The target is a carboxypeptidase regulatory-like domain-containing protein from an unclassified Roseateles, possibly just one domain of it.

Target sequence: MRQNAAILALALMPMTVHAKCGELTYLLEGQIEDRSGRPAAGALVGASWMEGGQPAGPAIAVADRAGRYRLSVQFRPNDDMPLQGEACADRLDRVGVVAYLGRQRSTPIQVSISGIRQQLPKLRIDGASVSP

Starting nanobody: EVQLQASGGGLVQAGGSLRLSCAASGSVLWLYAKAWYRQSPGKERELVAKSFFDSTSYADSVKGRFTISNDAAKNTVDLQMNSLKPEDTAVYYCNALVFRVDDGGVYRKEVWGQGTQVTVSS

Structure prediction before any mutation:
Amino acid sequence: MRQNAAILALALMPMTVHAKCGELTYLLEGQIEDRSGRPAAGALVGASWMEGGQPAGPAIAVADRAGRYRLSVQFRPNDDMPLQGEACADRLDRVGVVAYLGRQRSTPIQVSISGIRQQLPKLRIDGASVSP
Amino acid sequence: EVQLQASGGGLVQAGGSLRLSCAASGSVLWLYAKAWYRQSPGKERELVAKSFFDSTSYADSVKGRFTISNDAAKNTVDLQMNSLKPEDTAVYYCNALVFRVDDGGVYRKEVWGQGTQVTVSS
Repeated sequence: MRQNAAILALALMPMTVHAKCGELTYLLEGQIEDRSGRPAAGALVGASWMEGGQPAGPAIAVADRAGRYRLSVQFRPNDDMPLQGEACADRLDRVGVVAYLGRQRSTPIQVSISGIRQQLPKLRIDGASVSP
Repeated sequence: EVQLQASGGGLVQAGGSLRLSCAASGSVLWLYAKAWYRQSPGKERELVAKSFFDSTSYADSVKGRFTISNDAAKNTVDLQMNSLKPEDTAVYYCNALVFRVDDGGVYRKEVWGQGTQVTVSS
């Protein structure tokens, strides 16, 4: 019996029922300004986060003419599907966000995430240069 | 190209302190996951400390003695090593996951620095 269990486990590995919790999409919005407080139109915004203790990302967006951006973060929970009646627990809890325009970047910030849709703090391109 | 430059190693008496520094150069938008590893002769490279945002973790053998810190404005990461012991003798390497920017956009890259020797004498 134990010898046959090893063969069955190998045969079932591609079809295992250890299902992971489904992907969640977070919509994170915000505004980017240049040093003078004007909209940073066309700025690139990058976000990173953790999945199962490992860095994930980037998610990328481009700011519009009003300096507004919308990041779509597709978060992959690391949980197996929970027992009956329970929701998946793993959530996007924090993101790191940085903006870039004209060889300059914002200071990266870390933001706590509390919902599927959230307004992020304003980012400012503060003149820190990105080396060539 | 992104390069990491590790510095600050040297010879120190047991009980002493050293501060290692690792600085990024090249087209680096942000160092967002940072680590220090070390390797003693005849052993495999081991993780010493890592940092991601405000989150830090340490190998058990260095907890309470070593502190990882970073400066996002300068794209640097440091390792303050206090109460050094002879068993801390090793080549120390910095490692980072960077956001790099180029014509194709922003992407993730893993980069290693050159090692810096730390020798702790009795």

The site spans target strand residues L44–M50, P55, A56, I60, R94–Y100 and Q110, plus nearby loops. Numbering is sequential along each chain. All structures and binding effects are computed, not measured.

Each trial mutates the parent sequence, the best nanobody so far, and is compared with it. Mutated residues belong to the nanobody, and the partners they touch belong to the target.

## Trial 1

Q: L29 lies against target V98 and Y100, and its backbone hydrogen-bonds to R105; S55 grazes R94. What do L29W and S55Y do?

A: Computed binding goes down, with no reliable pose. Either larger ring may crowd the interface.

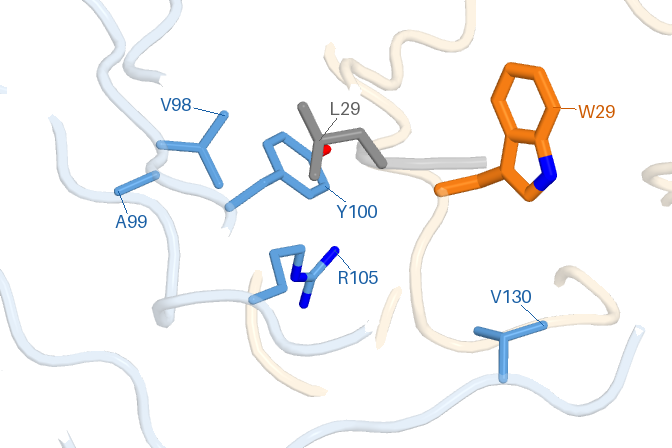
L29W near target V98, Y100 and R105, with the old side chain gray, the new orange and the target blue. Each close-up shows one of several predicted models, with close polar atoms joined by dashes; some don't hold up in repeat predictions, and the text doesn't count them.

## Trial 2

Q: G26 brushes target S131 and P132, while Y107 has no steady partner. How do G26K and Y107F fare?

A: They send computed binding down. The pose is uncertain, and such sparse contacts do not explain the loss.

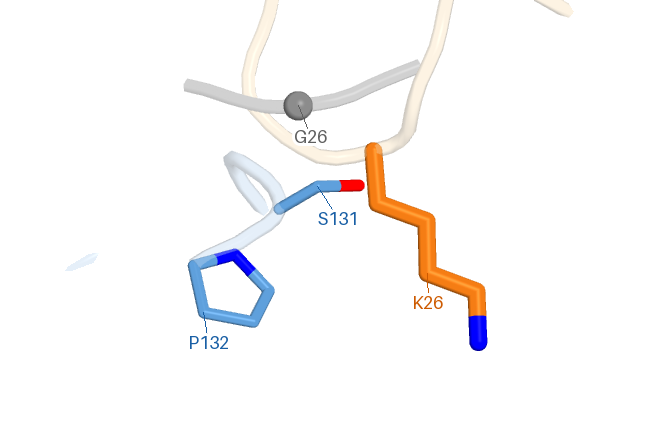
G26K, overlaid on the parent pose, near target S131 and P132.

## Trial 3

Q: F52 rests on target W49 and M50, and F99 on A47, S48 and P58. What follows F52M and F99I?

A: Computed binding goes down, without a dependable pose. Flat rings may cover these patches better.

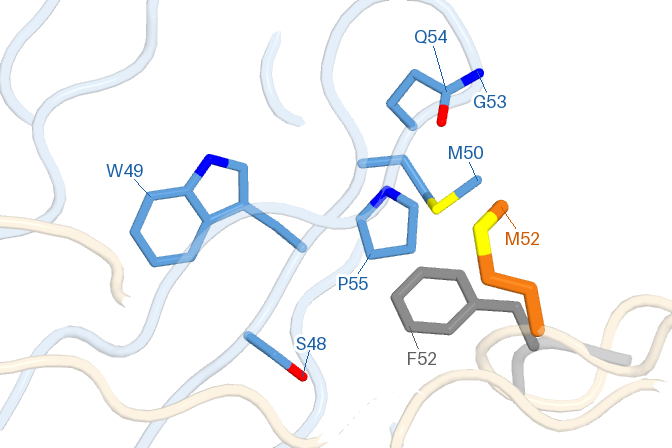
F52M, overlaid on the parent pose, near target W49 and M50.

## Trial 4

Q: F52 contacts target W49 and M50, and S55 skims R94. Do F52Y and S55D help?

A: Yes, computed binding goes up, and both are kept. Y52 hydrogen-bonds to S48 and meets M50 and P55, while negatively charged D55 forms a salt bridge with R94. These gains may outweigh hydrogen bonds lost elsewhere.

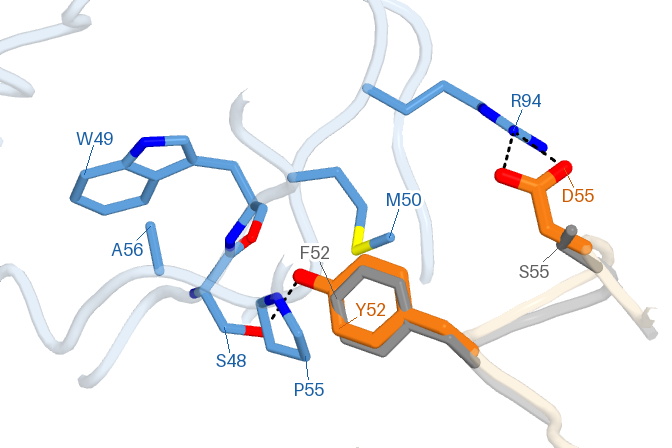
F52Y and S55D near target S48, M50 and R94.

## Trial 5

Q: Y32 touches target S48, F99 covers A47, S48 and P58, and G105 grazes L44. What comes of Y32P, F99W and G105S?

A: Computed binding goes far down. No trustworthy pose emerges to show why.

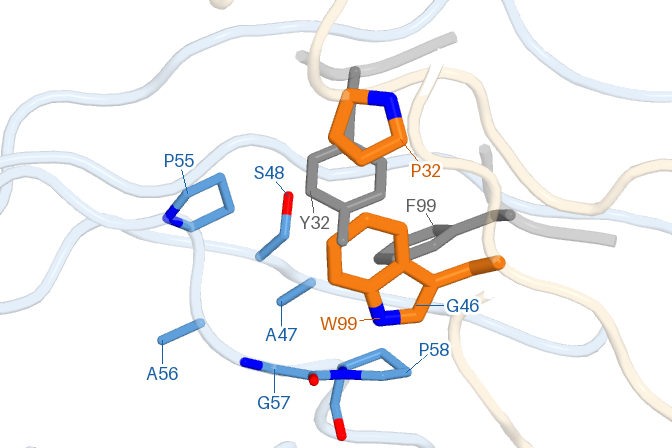
F99W and Y32P near target A47, S48 and P58.

## Trial 6

Q: F53 sits against target G96 and Q110, and V106 against L44 and I60. What do F53L and V106I change?

A: Computed binding goes up, so both join the parent sequence. L53 retains Q110, and I106 adds V45. Isoleucine's extra carbon may fill that hydrophobic patch, though neither mutation is tested alone.

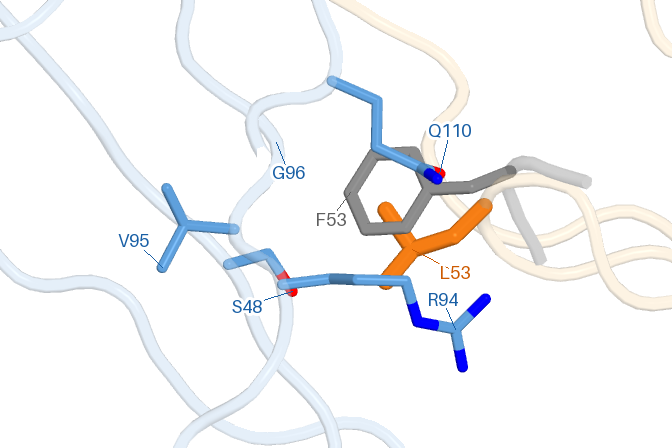
F53L near target G96 and Q110.

## Trial 7

Q: Y52 now hydrogen-bonds to target S48 and W49 and touches M50 and P55; G105 skims L44. What about Y52F and G105S?

A: Both carry forward, as computed binding goes up. F52 covers S48, W49, M50 and P55, while S105 brushes L44 and I60. The tyrosine hydroxyl appears dispensable.

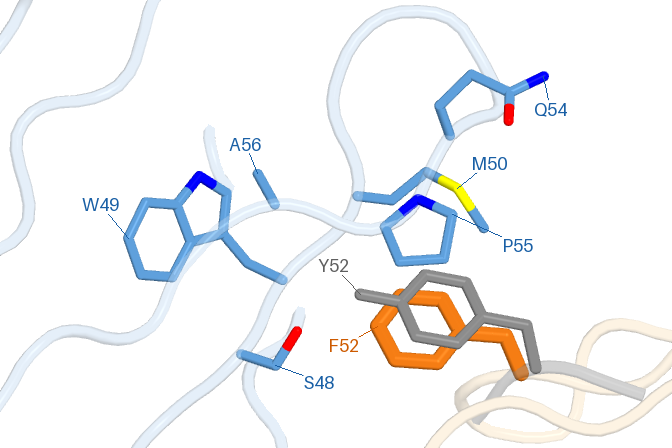
Y52F near target S48, W49, M50 and P55.

## Trial 8

Q: S27 grazes target S131 and P132, and I106 lies on L44, V45 and I60. How do S27N and I106P fare?

A: Computed binding goes down sharply. N27 keeps the faint contacts, but P106 leaves its patch and the pose shifts. Proline's rigid backbone may distort CDR3.

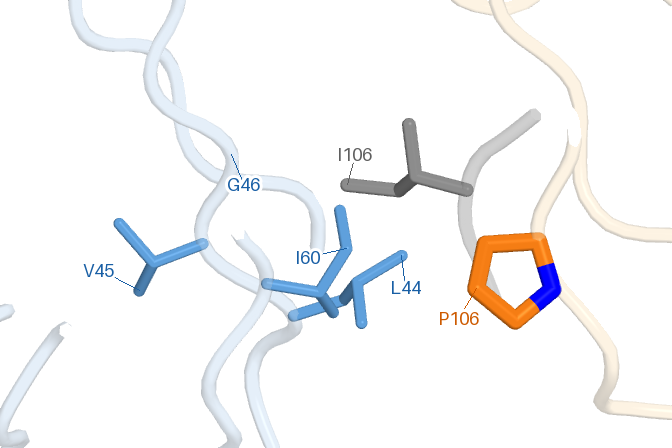
I106P near target L44, V45 and I60.

## Trial 9

Q: L29 meets target V98, Y100 and R105, while L53 meets W49, R94 and Q110. What follows L29F and L53N?

A: Computed binding goes far down, leaving the pose unresolved. Phenylalanine may fit poorly, or polar asparagine may sacrifice useful packing.

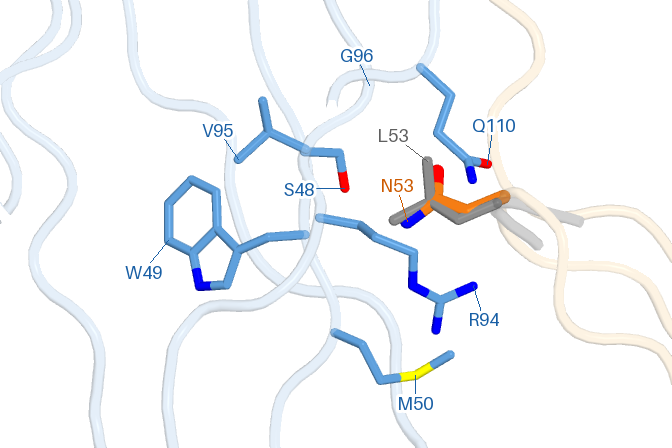
L53N, overlaid on the parent pose, near target W49, R94 and Q110.

## Trial 10

Q: V101 rests on target Y100, and G104 skims L44. Do V101Y and G104V help?

A: No, computed binding goes down steeply. Neither new residue holds a contact, and nanobody I106 loses V45. Added bulk may displace the loop.

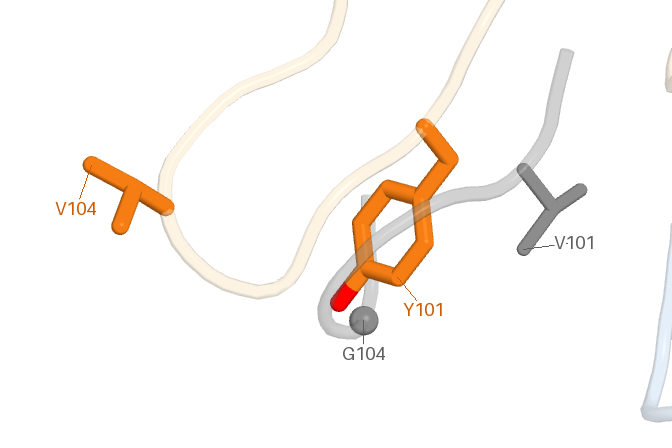
V101Y and G104V, with the parent overlaid on the new pose and no target residue close enough to draw.

## Trial 11

Q: D54 hydrogen-bonds to target Q110 through both backbone and side chain; V101 touches Y100. What do D54L and V101M do?

A: They drive computed binding far down. L54 keeps the backbone bond and packing but cannot form the side-chain bond, and M101 leaves Y100, only brushing L44. Either loss could matter.

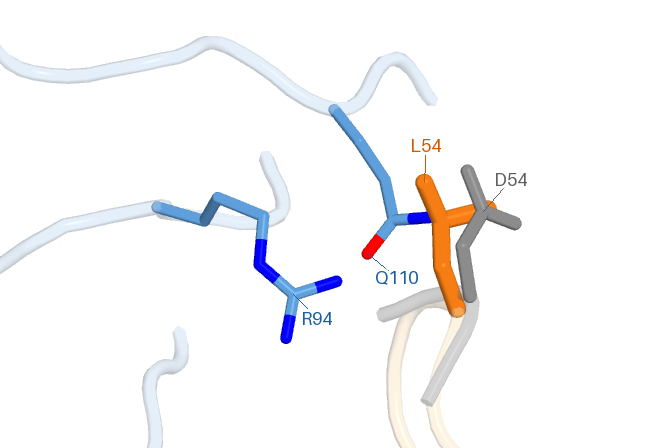
D54L near target R94 and Q110.

## Trial 12

Q: Y32 touches target S48, F99 covers G46–S48, P58 and V98, and G104 grazes L44. What comes of Y32P, F99W and G104R?

A: Computed binding goes up, and all three stay. W99 covers the same patch, perhaps more fully, while P32 and R104 make only faint contact. Y32P and F99W also appear in trial 5, so their effect seems to depend on the surrounding sequence.

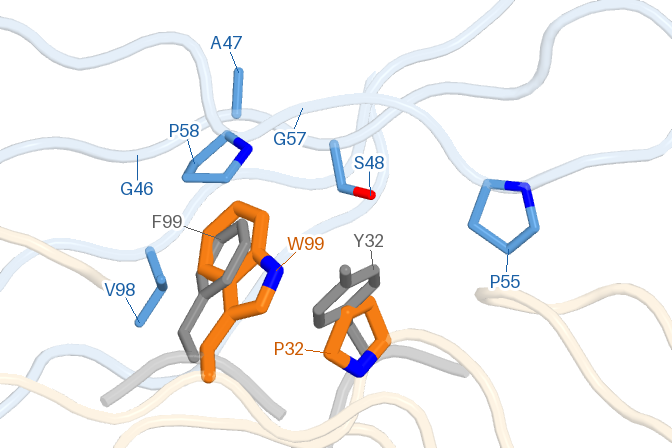
F99W and Y32P near target G46, S48, P58 and V98.

## Trial 13

Q: S27 hydrogen-bonds to target S131, F52 covers S48–M50 and P55, and D54 holds Q110. How do S27W, F52D and D54N fare?

A: Computed binding goes down heavily, with no credible pose. Possible causes include losing serine's hydroxyl and placing a charge on a largely hydrophobic patch.

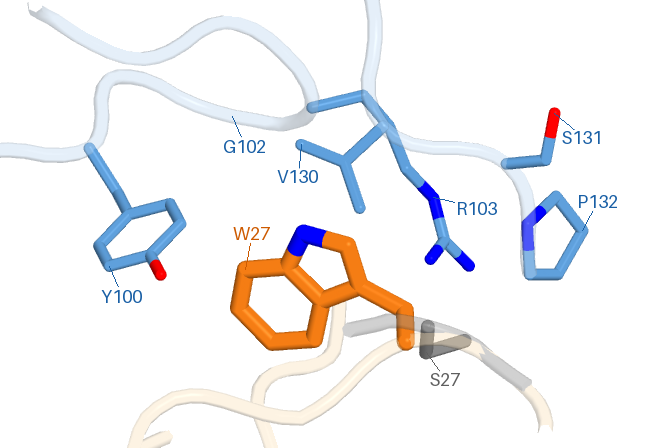
S27W near target V130, S131 and P132.

## Trial 14

Q: F52 lies on target S48–M50 and P55, and L53 on V95, G96 and Q110. What if F52L and L53F swap their side chains?

A: The swap takes computed binding far down, and the pose is uncertain. Earlier parent sequences accommodate F53, so losing the ring at 52 is the likelier cause.

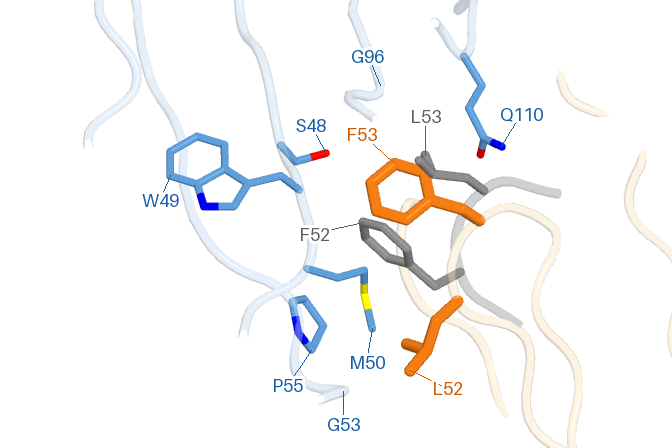
L53F and F52L near target W49, M50, G96 and Q110.

## Trial 15

Q: L29 nestles against target V98, Y100 and R105, while S105 brushes L44 and I60. What follows L29D and S105R?

A: Computed binding goes down sharply. D29 keeps Y100 and its backbone hydrogen bond but loses its other packing, and the new arginine finds no steady partner. Charge probably suits these hydrophobic surfaces poorly.

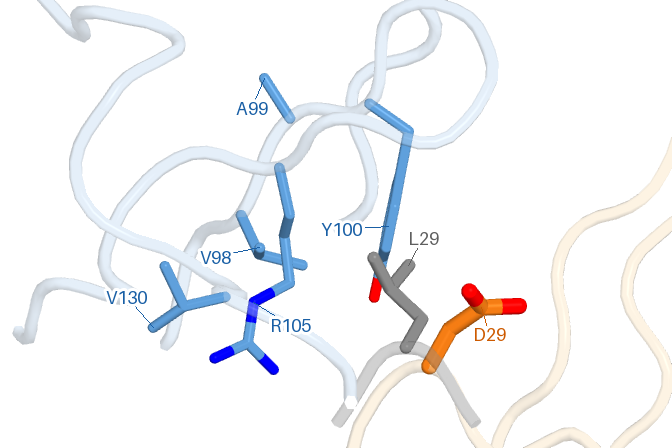
L29D near target V98, Y100 and R105.

## Trial 16

Q: F52 covers target S48–M50 and P55, and D55 pairs with R94. Do F52R and D55I help?

A: No, computed binding goes far down, without a reliable pose. Isoleucine cannot form the salt bridge, and arginine is probably costly to bury.

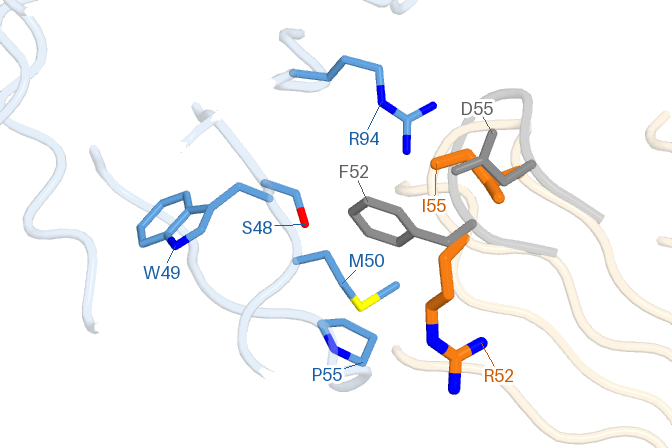
F52R and D55I, overlaid on the parent pose, near target W49, M50 and R94.

## Trial 17

Q: W30 spans target S48, G96, V98 and P108, while F52 contacts S48–M50 and P55. What do W30I and F52W do?

A: Computed binding goes down steeply. I30 reaches only G46, W52 trades P55 for V95, and nanobody L29 loses target V98 and R105. Relocating the bulk seems to unseat CDR1.

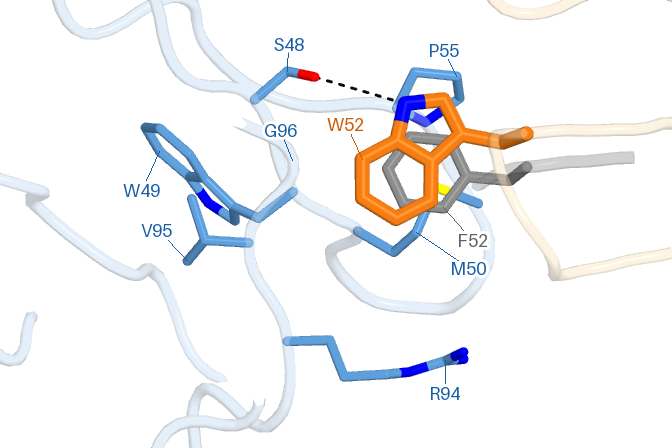
F52W near target S48, W49, M50 and V95.

## Trial 18

Q: L29 touches target V98, Y100 and R105; W30 touches S48, G96, V98 and P108; R108 hydrogen-bonds to the P55 and G57 backbone. How do L29D, W30Q and R108I fare?

A: They push computed binding far down, and no dependable pose emerges. Hydrophobic packing and arginine's hydrogen bonds are probably lost together.

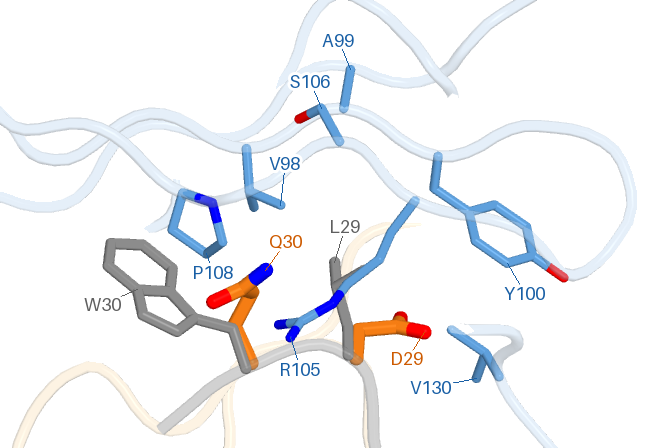
W30Q and L29D, overlaid on the parent pose, near target V98, Y100 and P108.

## What the target wants

The best design comes from trial 12, with computed binding far above the start. It carries Y32P, F53L, S55D, F99W, G104R, G105S and V106I.

Final sequence: EVQLQASGGGLVQAGGSLRLSCAASGSVLWLPAKAWYRQSPGKERELVAKSFLDDTSYADSVKGRFTISNDAAKNTVDLQMNSLKPEDTAVYYCNALVWRVDDRSIYRKEVWGQGTQVTVSS

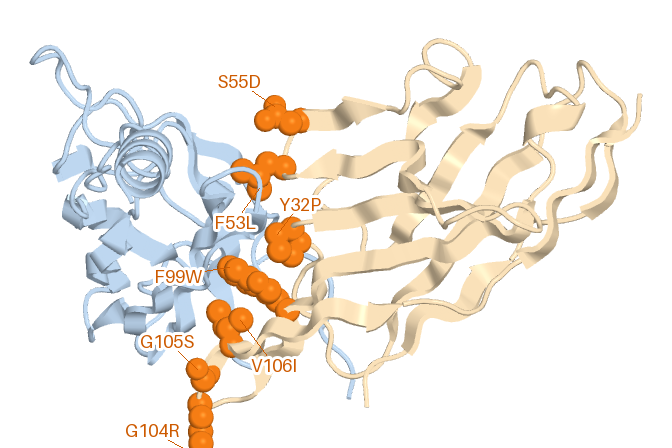
The final complex, with the target pale blue, the nanobody pale orange and side chains changed from the start as orange spheres.

The predictions favor hydrophobic cover over the target's strands. In the nanobody, that means L29 and W30 around target V98, phenylalanine at 52 against W49 and M50, and an aromatic ring at 99 over A47 and P58. Aliphatic L53, V101 and I106 extend that cover to target Q110, Y100 and I60, respectively.

They also favor polar links around this core: nanobody D55 to target R94, D54 to Q110, S27 to S131, and R108 to the backbone of P55 and G57.

They disfavor charge at nanobody positions 29 and 52, aromatic rings at 29, removing the ring at 30 or 52, larger residues at 101 and proline at 106. Because every trial combines mutations, these single-position preferences remain inferences.